A binder at this site must cover exposed hydrophobic side chains while accommodating the charged groups and backbone hydrogen-bond partners around them. The target is a thiamine pyrophosphate enzyme N-terminal TPP-binding domain-containing protein from Pseudomonadota, and the binder is a 76-residue minibinder.

Target sequence: MAALRRKRKGSDLLVRGLEEHGVKDIFSIPGEETLDLLESLRNSRIKFVTTRTEWGGSLMAANYGRLTGRPGVSLATVGPGVLNFSNGAGYALVCGMPLLMIAGQKAIKSRGQAGFQRVDAVAMMKPLTKLAIQITATEMIVPTLREAIRVTQEGKPGPVFLELPEDIAAEKCEEEV

Starting binder: RSVRLALESVEDAEILYDFLEPLSEYGLDILVSSSGKVVTVKAKQGEMSDETAQSVKMYSFTHMEELGKPIRELPN

The predicted pose of the binder on its target:
């Protein structure tokens, strides 16, 4: 028998991708929409730096990125938390700082049932970033993360925004890094 | 060129030092004064750029201000 592949959830793929790209620290407020991601981070070598605001987290991450030459990474919950990213995103865009912002989102499956109450975080972040993308399938996680990290550093360094819906984060999948 | 950051207590300076110490892997030295209340950041080689100095200040101030701990930059 060929060796059995270990099943992972989408958030495990994201966290392993961050580790493979040399990410050592993430600045974040924990939230319910990021519970799978927080669990994956707990099982990783990445240090979780708890912050009190998304604004503070994104500012710390942006400056960390400029100081280290690798993208600073910050997390936020969906909704009002996205608005608090905009200050750090604008700062990083103007000053040329490599910043990767990752936010949770309600499940894609439930979009039609409660979509009128959702914040469209990608649309909000697009004018403040070099790239803003929602990850809509687990097989997109690794290649999208690779592109996001590259774009933060390519040319004039700057911010990138990724949205990871909770059902994509929780979905069991084949490991691919 | 260096960035010198004054804290109100030895304990606050230790908090900032621990927060900054990982930057030592990225070409920076982080030093604590004899009083234990001033944290100095400088480049290991050459001169610290204005951009690097600004990021050290913002990184430090944002952290300490979230903790409610006064911090001040000292002139060189």
């Amino acid at each position: 028998m060929a060796a059995l592949r270990r099943k992972r959830k989408g958030s495990d793929l994201l966290v392993r991708g961050l580790e493979e790209h040399g990410v050592k620290d993430i600045f974040s407020i924990p939230g319910e929409e990021t519970l799978d991601l927080l669990e994956s981070l707990r099982n990783s070598r990445i240090k979780f730096v708890t912050t009190r605001t998304e604004w503070g987290g994104s500012l710390m991450a942006a400056n960390y990125g400029r100081l280290t030459g690798r993208p600073g990474v910050s997390l936020a919950t969906v909704g009002p938390g996205v608005l608090n990213f905009s200050n750090g995103a604008g700062y990083a865009l103007v000053c040329g700082m490599p910043l990767l912002m990752i936010a949770g989102q309600k499940a894609i499956k439930s979009r039609g049932q409660a979509g009128f109450q959702r914040v469209d975080a990608v649309a909000m972040m697009k004018p403040l970033t070099k790239l803003a993308i929602q990850i809509t399938a687990t097989e997109m996680i690794v290649p999208t993360l690779r592109e996001a990290i590259r774009v933060t550093q390519e040319g004039k360094p700057g911010p990138v925004f990724l949205e990871l819906p909770e059902d994509i984060a929780a979905e069991k999948c084949e490991e691919e890094v | 060129r260096s960035v010198r950051l004054a804290l109100e207590s030895v304990e606050d300076a230790e908090i900032l030092y621990d927060f900054l110490e990982p930057l030592s892997e990225y070409g920076l030295d982080i030093l604590v004064s004899s009083s234990g209340k001033v944290v100095t950041v400088k480049a290991k080689q050459g001169e610290m750029s204005d951009e690097t100095a600004q990021s050290v200040k913002m990184y430090s101030f944002t952290h300490m201000e979230e903790l409610g701990k006064p911090i001040r930059e000292l002139p060189n």

Every structure and binding outcome here comes from computation, not experiment. All mutations are in the binder, and each mutant is compared with the parent sequence, the best design up to that point.

## Mutant 1

Binder Glu66 hydrogen-bonds to the backbone of target Arg52 and Thr53, and to that threonine's side chain. Is the Glu66→Lys variant a stronger binder?

Prediction: No, it is weaker. Lysine reaches the backbone of target Thr50, but probably cannot replace glutamate as a hydrogen-bond acceptor.

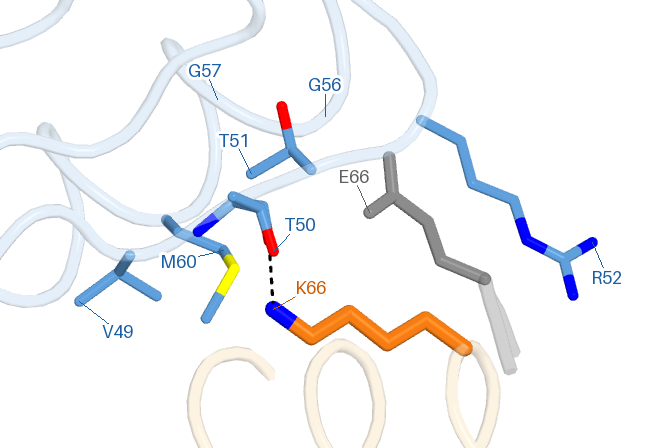
Glu66→Lys near target Thr50 and Arg52, with the old side chain gray, the new one orange and target residues blue. Only one of the repeated predictions is pictured each time, with dashes for its possible hydrogen bonds; only those that persist from model to model count as bonds in the text.

## Mutant 2

In the binder's first helix, Phe19 touches target Met60 and Leu23 touches target Leu67. True or false: Phe19→Pro + Leu23→Glu boosts affinity.

Prediction: False; affinity falls sharply. No reliable bound arrangement emerges. Proline may disrupt the helix, and glutamate may suit the nonpolar surface poorly.

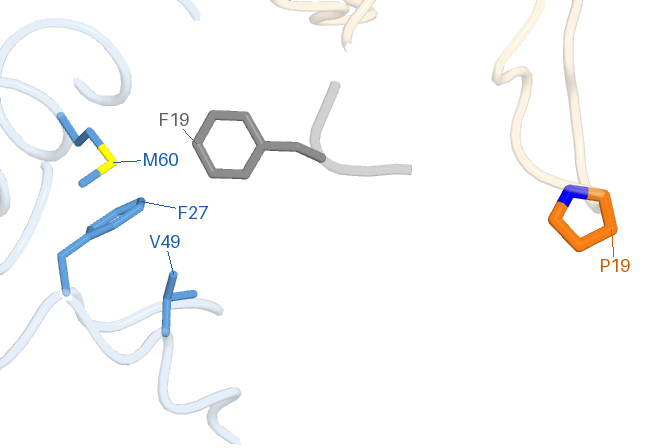
Phe19→Pro, laid onto the earlier pose, near target Phe27 and Met60.

## Mutant 3

Binder Pro70 lies in a loop with no lasting target contact. What is the expected outcome of Pro70→Ser?

Prediction: Probably improved binding, and this becomes the parent sequence. Serine makes no lasting contact either. Binder Tyr26 gains contact with target Arg70 and binder Glu66 loses a hydrogen bond, leaving the improvement without a clear explanation.

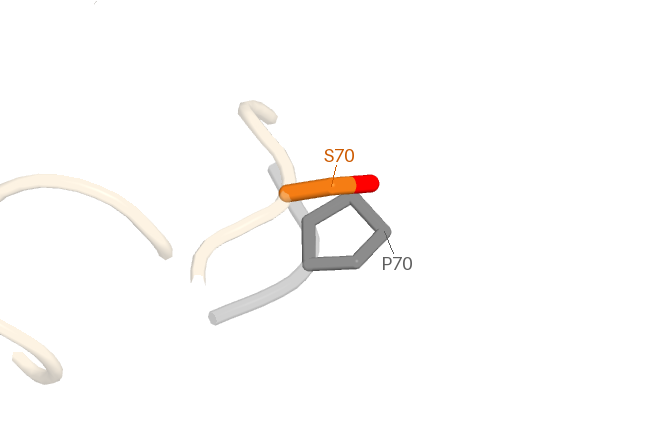
Pro70→Ser, with no target residue close enough to draw.

## Mutant 4

Binder Tyr26, in the first helix, rests against target Thr68 and Arg70. Would Tyr26→Arg help or hurt?

Prediction: It hurts badly. Arginine still touches target Thr68 but sits near target Arg70, suggesting charge repulsion in this arrangement.

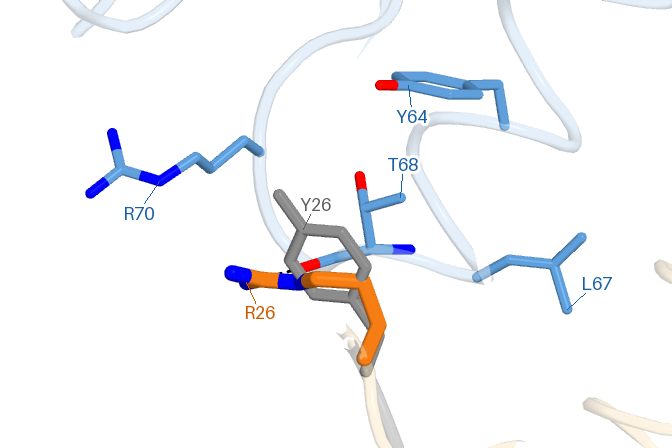
Tyr26→Arg beside target Thr68 and Arg70.

## Mutant 5

In the binder's second helix, Tyr59 contacts target Phe27, Met60, Tyr64 and Leu67, while Glu66 bonds to the target's Arg52–Thr53 loop. Does Tyr59→Phe + Glu66→Lys hurt or help binding?

Prediction: It hurts greatly. Phenylalanine keeps the ring's partners, but lysine loses glutamate's side-chain bonds. Lysine is already unfavorable alone, and the missing hydroxyl may add to the cost.

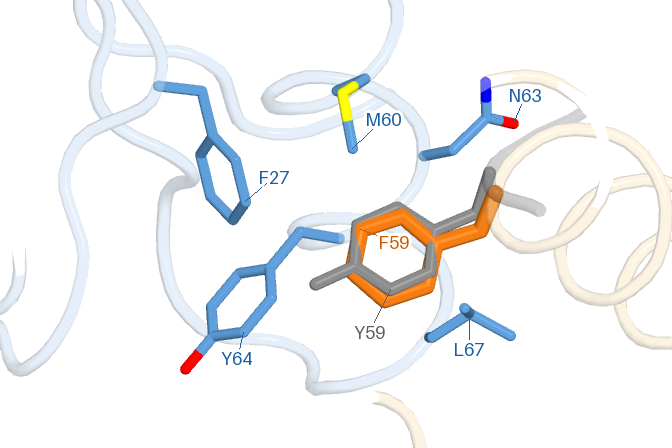
Tyr59→Phe among target Phe27, Met60, Tyr64 and Leu67.

## Mutant 6

Binder Glu66 makes polar contacts with target Arg52 and Thr53. Is the Glu66→Met variant a stronger binder?

Prediction: No, it is far weaker. Methionine lies against target Thr51, Gly56 and Met60, but that packing apparently cannot repay the lost hydrogen bonds.

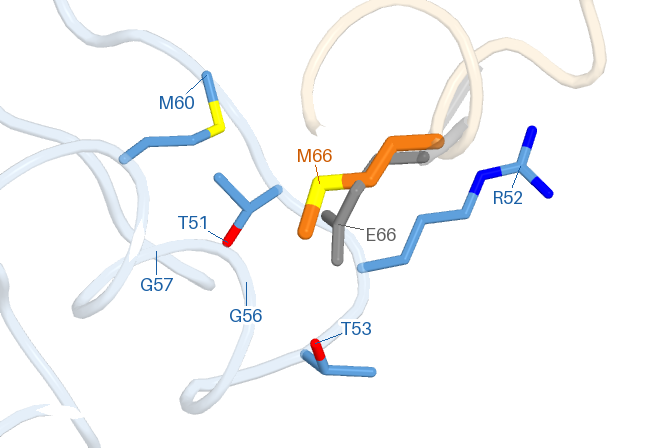
Glu66→Met near target Thr51, Gly56 and Met60.

## Mutant 7

Binder Phe19 now touches target Phe27, and binder Glu66 holds the target loop. True or false: Phe19→Leu + Glu66→Lys raises affinity.

Prediction: False; affinity drops steeply. Leucine meets target Met60 instead, and lysine loses the bond to target Thr53. Losing glutamate likely contributes, while leucine's share is unknown.

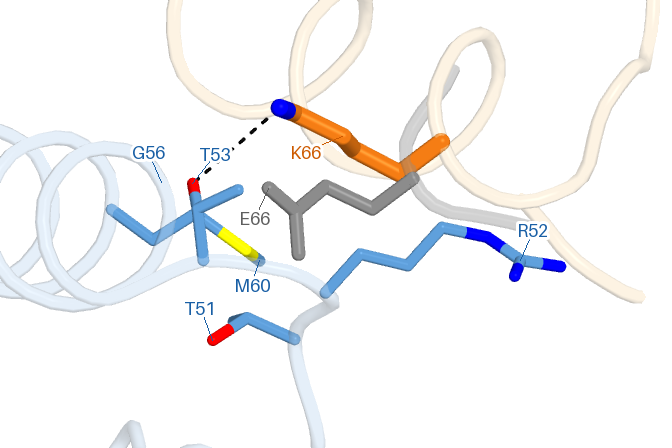
Glu66→Lys beside target Arg52 and Thr53.

## Mutant 8

Binder Glu51 contacts target Arg66, partly through a backbone hydrogen bond; binder Thr52 grazes target Leu67; and binder Glu66 holds the target loop. What is expected of Glu51→Ile + Thr52→Glu + Glu66→Leu?

Prediction: Probably much diminished binding. No dependable complex is available to interpret, though leucine's side chain cannot supply glutamate's hydrogen bonds.

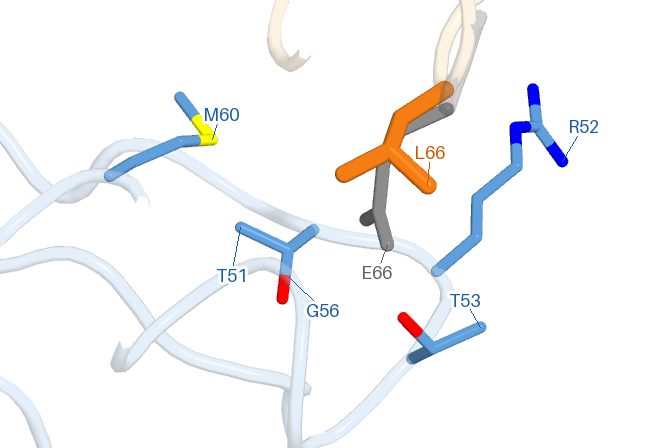
Glu66→Leu with target Arg52, Thr53 and Met60.

## Mutant 9

Binder Glu51 meets target Arg66, binder Tyr59 covers the hydrophobic patch, and binder Gly68 skims target Arg52. Would Glu51→Asp + Tyr59→Phe + Gly68→Ala help or hurt?

Prediction: It hurts greatly. These contacts persist and aspartate adds a salt bridge to target Arg66, but binder Glu25 loses its bridge to target Lys24. Both mutants carrying Phe59 fare badly, hinting that the hydroxyl matters, though neither isolates it.

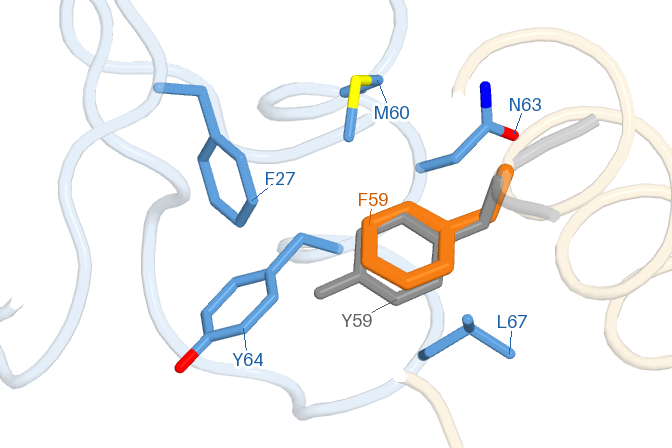
Tyr59→Phe near target Phe27, Met60, Asn63 and Tyr64.

## Mutant 10

Binder Leu23 touches target Leu67, while binder Glu66 bonds to target Arg52 and binder Gly68 grazes it. Does Leu23→Glu + Glu66→Arg + Gly68→Arg hurt or help?

Prediction: It hurts severely. Binder Glu23 approaches target Asp25, and binder Arg68 approaches target Arg52. These like-charge pairs plausibly compound the loss of the original glutamate's bonds.

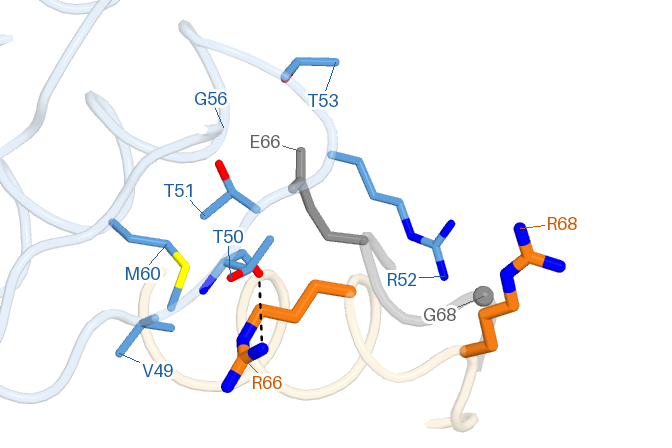
Glu66→Arg + Gly68→Arg near target Val49, Thr50 and Arg52.

## Mutant 11

Binder Leu23 contacts target Leu67, binder Tyr26 meets target Thr68 and Arg70, and binder Glu51 meets target Arg66. Does Leu23→Val + Tyr26→Leu + Glu51→Thr give a stronger binder?

Prediction: No, a much weaker one. The smaller residues still reach target Leu67 and Thr68, but lose target Arg70 and the bond to target Arg66. Reduced reach may be responsible.

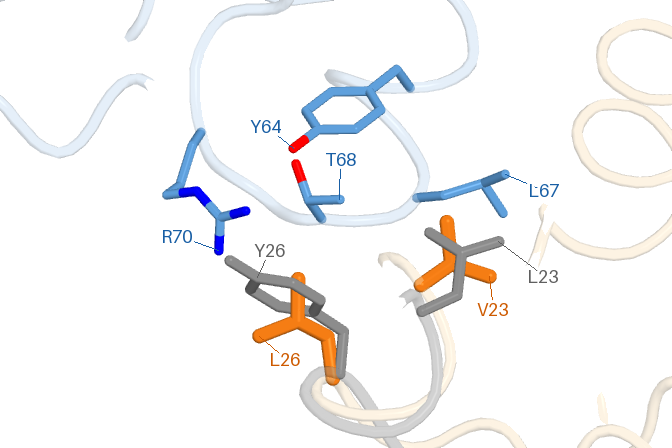
Tyr26→Leu + Leu23→Val near target Leu67, Thr68 and Arg70.

## Mutant 12

Binder Tyr26 touches target Thr68 and Arg70, binder Tyr59 covers the hydrophobic patch, and binder Glu66 holds the target loop. True or false: Tyr26→Ile + Tyr59→Leu + Glu66→Gln boosts affinity.

Prediction: False; affinity falls a long way. Glutamine preserves the loop hydrogen bonds, but isoleucine shifts to target Leu67 and leucine retains only target Met60. Lost aromatic packing is a likely cause, although the lost charge may also matter.

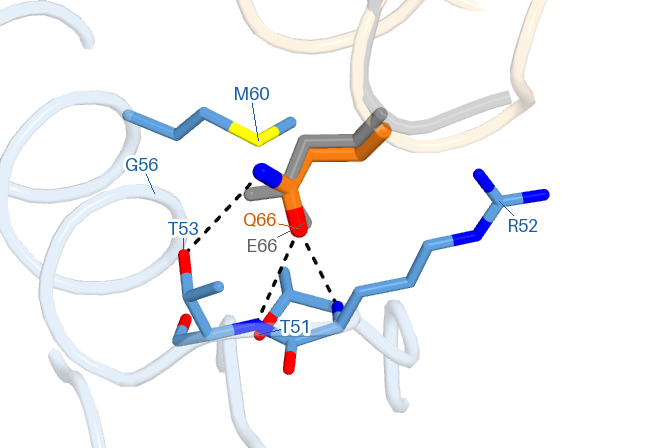
Glu66→Gln beside target Thr51, Arg52 and Thr53.

## Mutant 13

Binder Leu67, in the second helix, only brushes target Arg52. What is the expected outcome of Leu67→Lys?

Prediction: Probably diminished binding. Lysine has no persistent target partner, so the contacts offer little explanation.

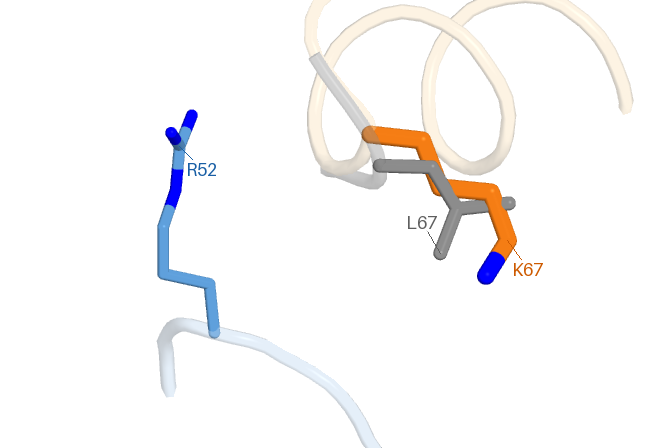
Leu67→Lys near target Arg52.

## Mutant 14

Binder Glu51 lies against target Arg66, and binder Leu67 grazes target Arg52. Would Glu51→Met + Leu67→Val help or hurt?

Prediction: It hurts. Valine's contact stays marginal, while methionine loses the backbone bond and most packing with target Arg66. That loss may be the cause, but the mutations are not separated.

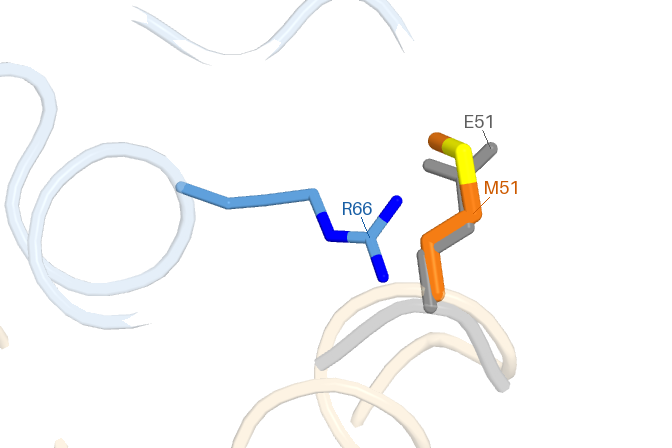
Glu51→Met beside target Arg66.

## Mutant 15

Binder Phe19 contacts target Phe27, and binder Val56 contacts target Leu67. Does Phe19→Val + Val56→Ala hurt or help?

Prediction: It helps, and both mutations join the parent sequence. Valine has no lasting contact and alanine only brushes target Leu67. However, binder Leu23 gains target Tyr64 and binder Glu66 gains target Met60, so reduced bulk may let the helices settle differently.

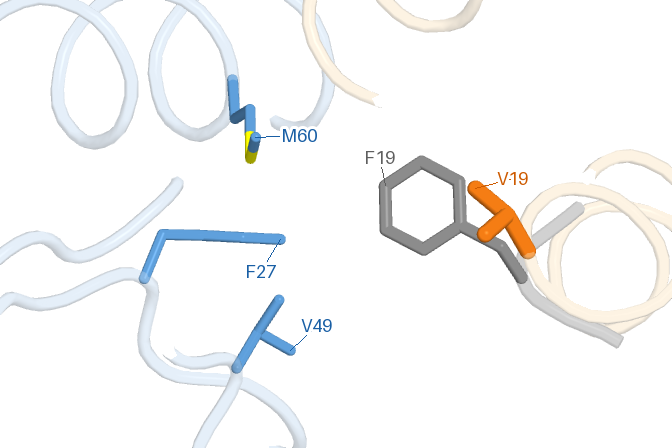
Phe19→Val near target Phe27, Val49 and Met60.

## Mutant 16

Binder Leu23 now rests against target Tyr64 and Leu67. Is the Leu23→Val variant a stronger binder?

Prediction: No, it is weaker. Valine merely grazes target Leu67 and Thr68, and is probably too short to fill the space.

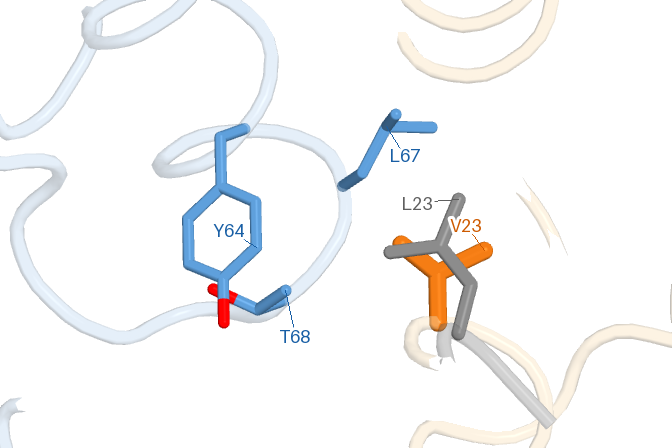
Leu23→Val near target Tyr64, Leu67 and Thr68.

## Mutant 17

Binder Tyr26 now touches only target Thr68, while binder Leu28, in a loop, and binder Ala56 skim target Leu67. True or false: Tyr26→Arg + Leu28→Ala + Ala56→Val raises affinity.

Prediction: True, affinity rises, and all three mutations are kept. Arginine forms a salt bridge with target Asp25 and contacts target Lys24, Tyr64 and Thr68. Alanine and valine meet target Leu67 as binder Leu23 and Tyr59 leave it. The changed surroundings may let arginine find an opposite charge, unlike in Mutant 4, but no single mutation can be credited.

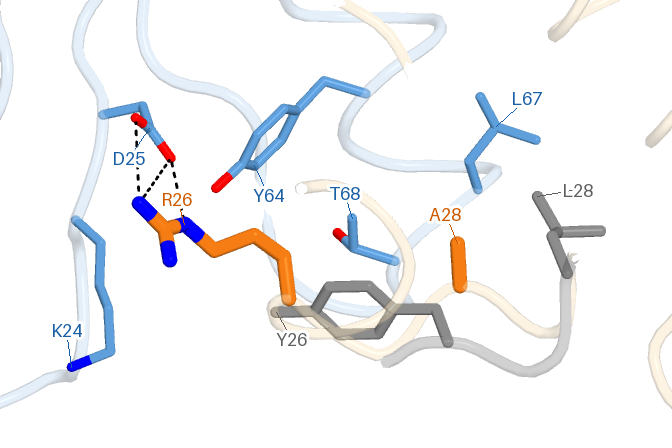
Tyr26→Arg + Leu28→Ala, with the old binder laid onto the new pose, near target Asp25, Tyr64 and Leu67.

## What the target wants

Mutant 17 is the best design, with predicted binding far better than the start. It carries Phe19→Val + Tyr26→Arg + Leu28→Ala + Pro70→Ser.

Final binder: RSVRLALESVEDAEILYDVLEPLSERGADILVSSSGKVVTVKAKQGEMSDETAQSVKMYSFTHMEELGKSIRELPN

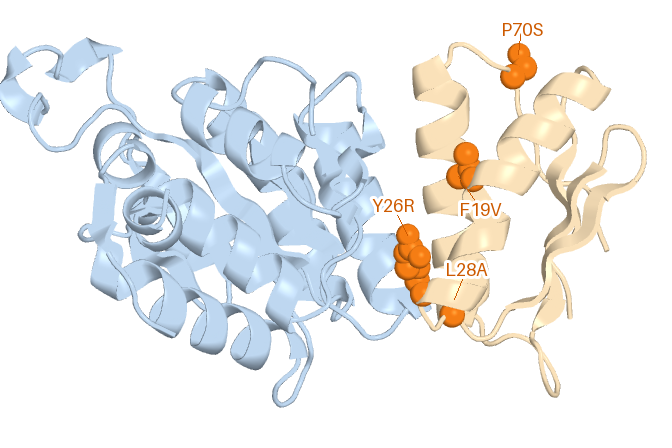
The final complex, with the target pale blue, the binder pale orange and side chains that differ from the start as orange spheres.

On the binder's second helix, the predictions favor Glu66 as a hydrogen-bond acceptor for the target's Arg52–Thr53 loop. They also appear to favor aromatic Tyr59 over target Phe27, Met60 and Tyr64, and binder Glu51 beside target Arg66, though neither is changed alone. Binder Ser55, never mutated, hydrogen-bonds to target Asn63 and Arg66.

Elsewhere, the favored design has a leucine-length side chain at binder position 23 and compact nonpolar residues at 28 and 56 against target Leu67. A large ring at binder position 19 seems dispensable. Binder Arg26 appears suitable where it reaches target Asp25, but not where it sits beside target Arg70.

The predictions argue against positive or nonpolar replacements for binder Glu66, shortening binder Leu23, lysine at binder position 67, and like charges facing each other across the interface.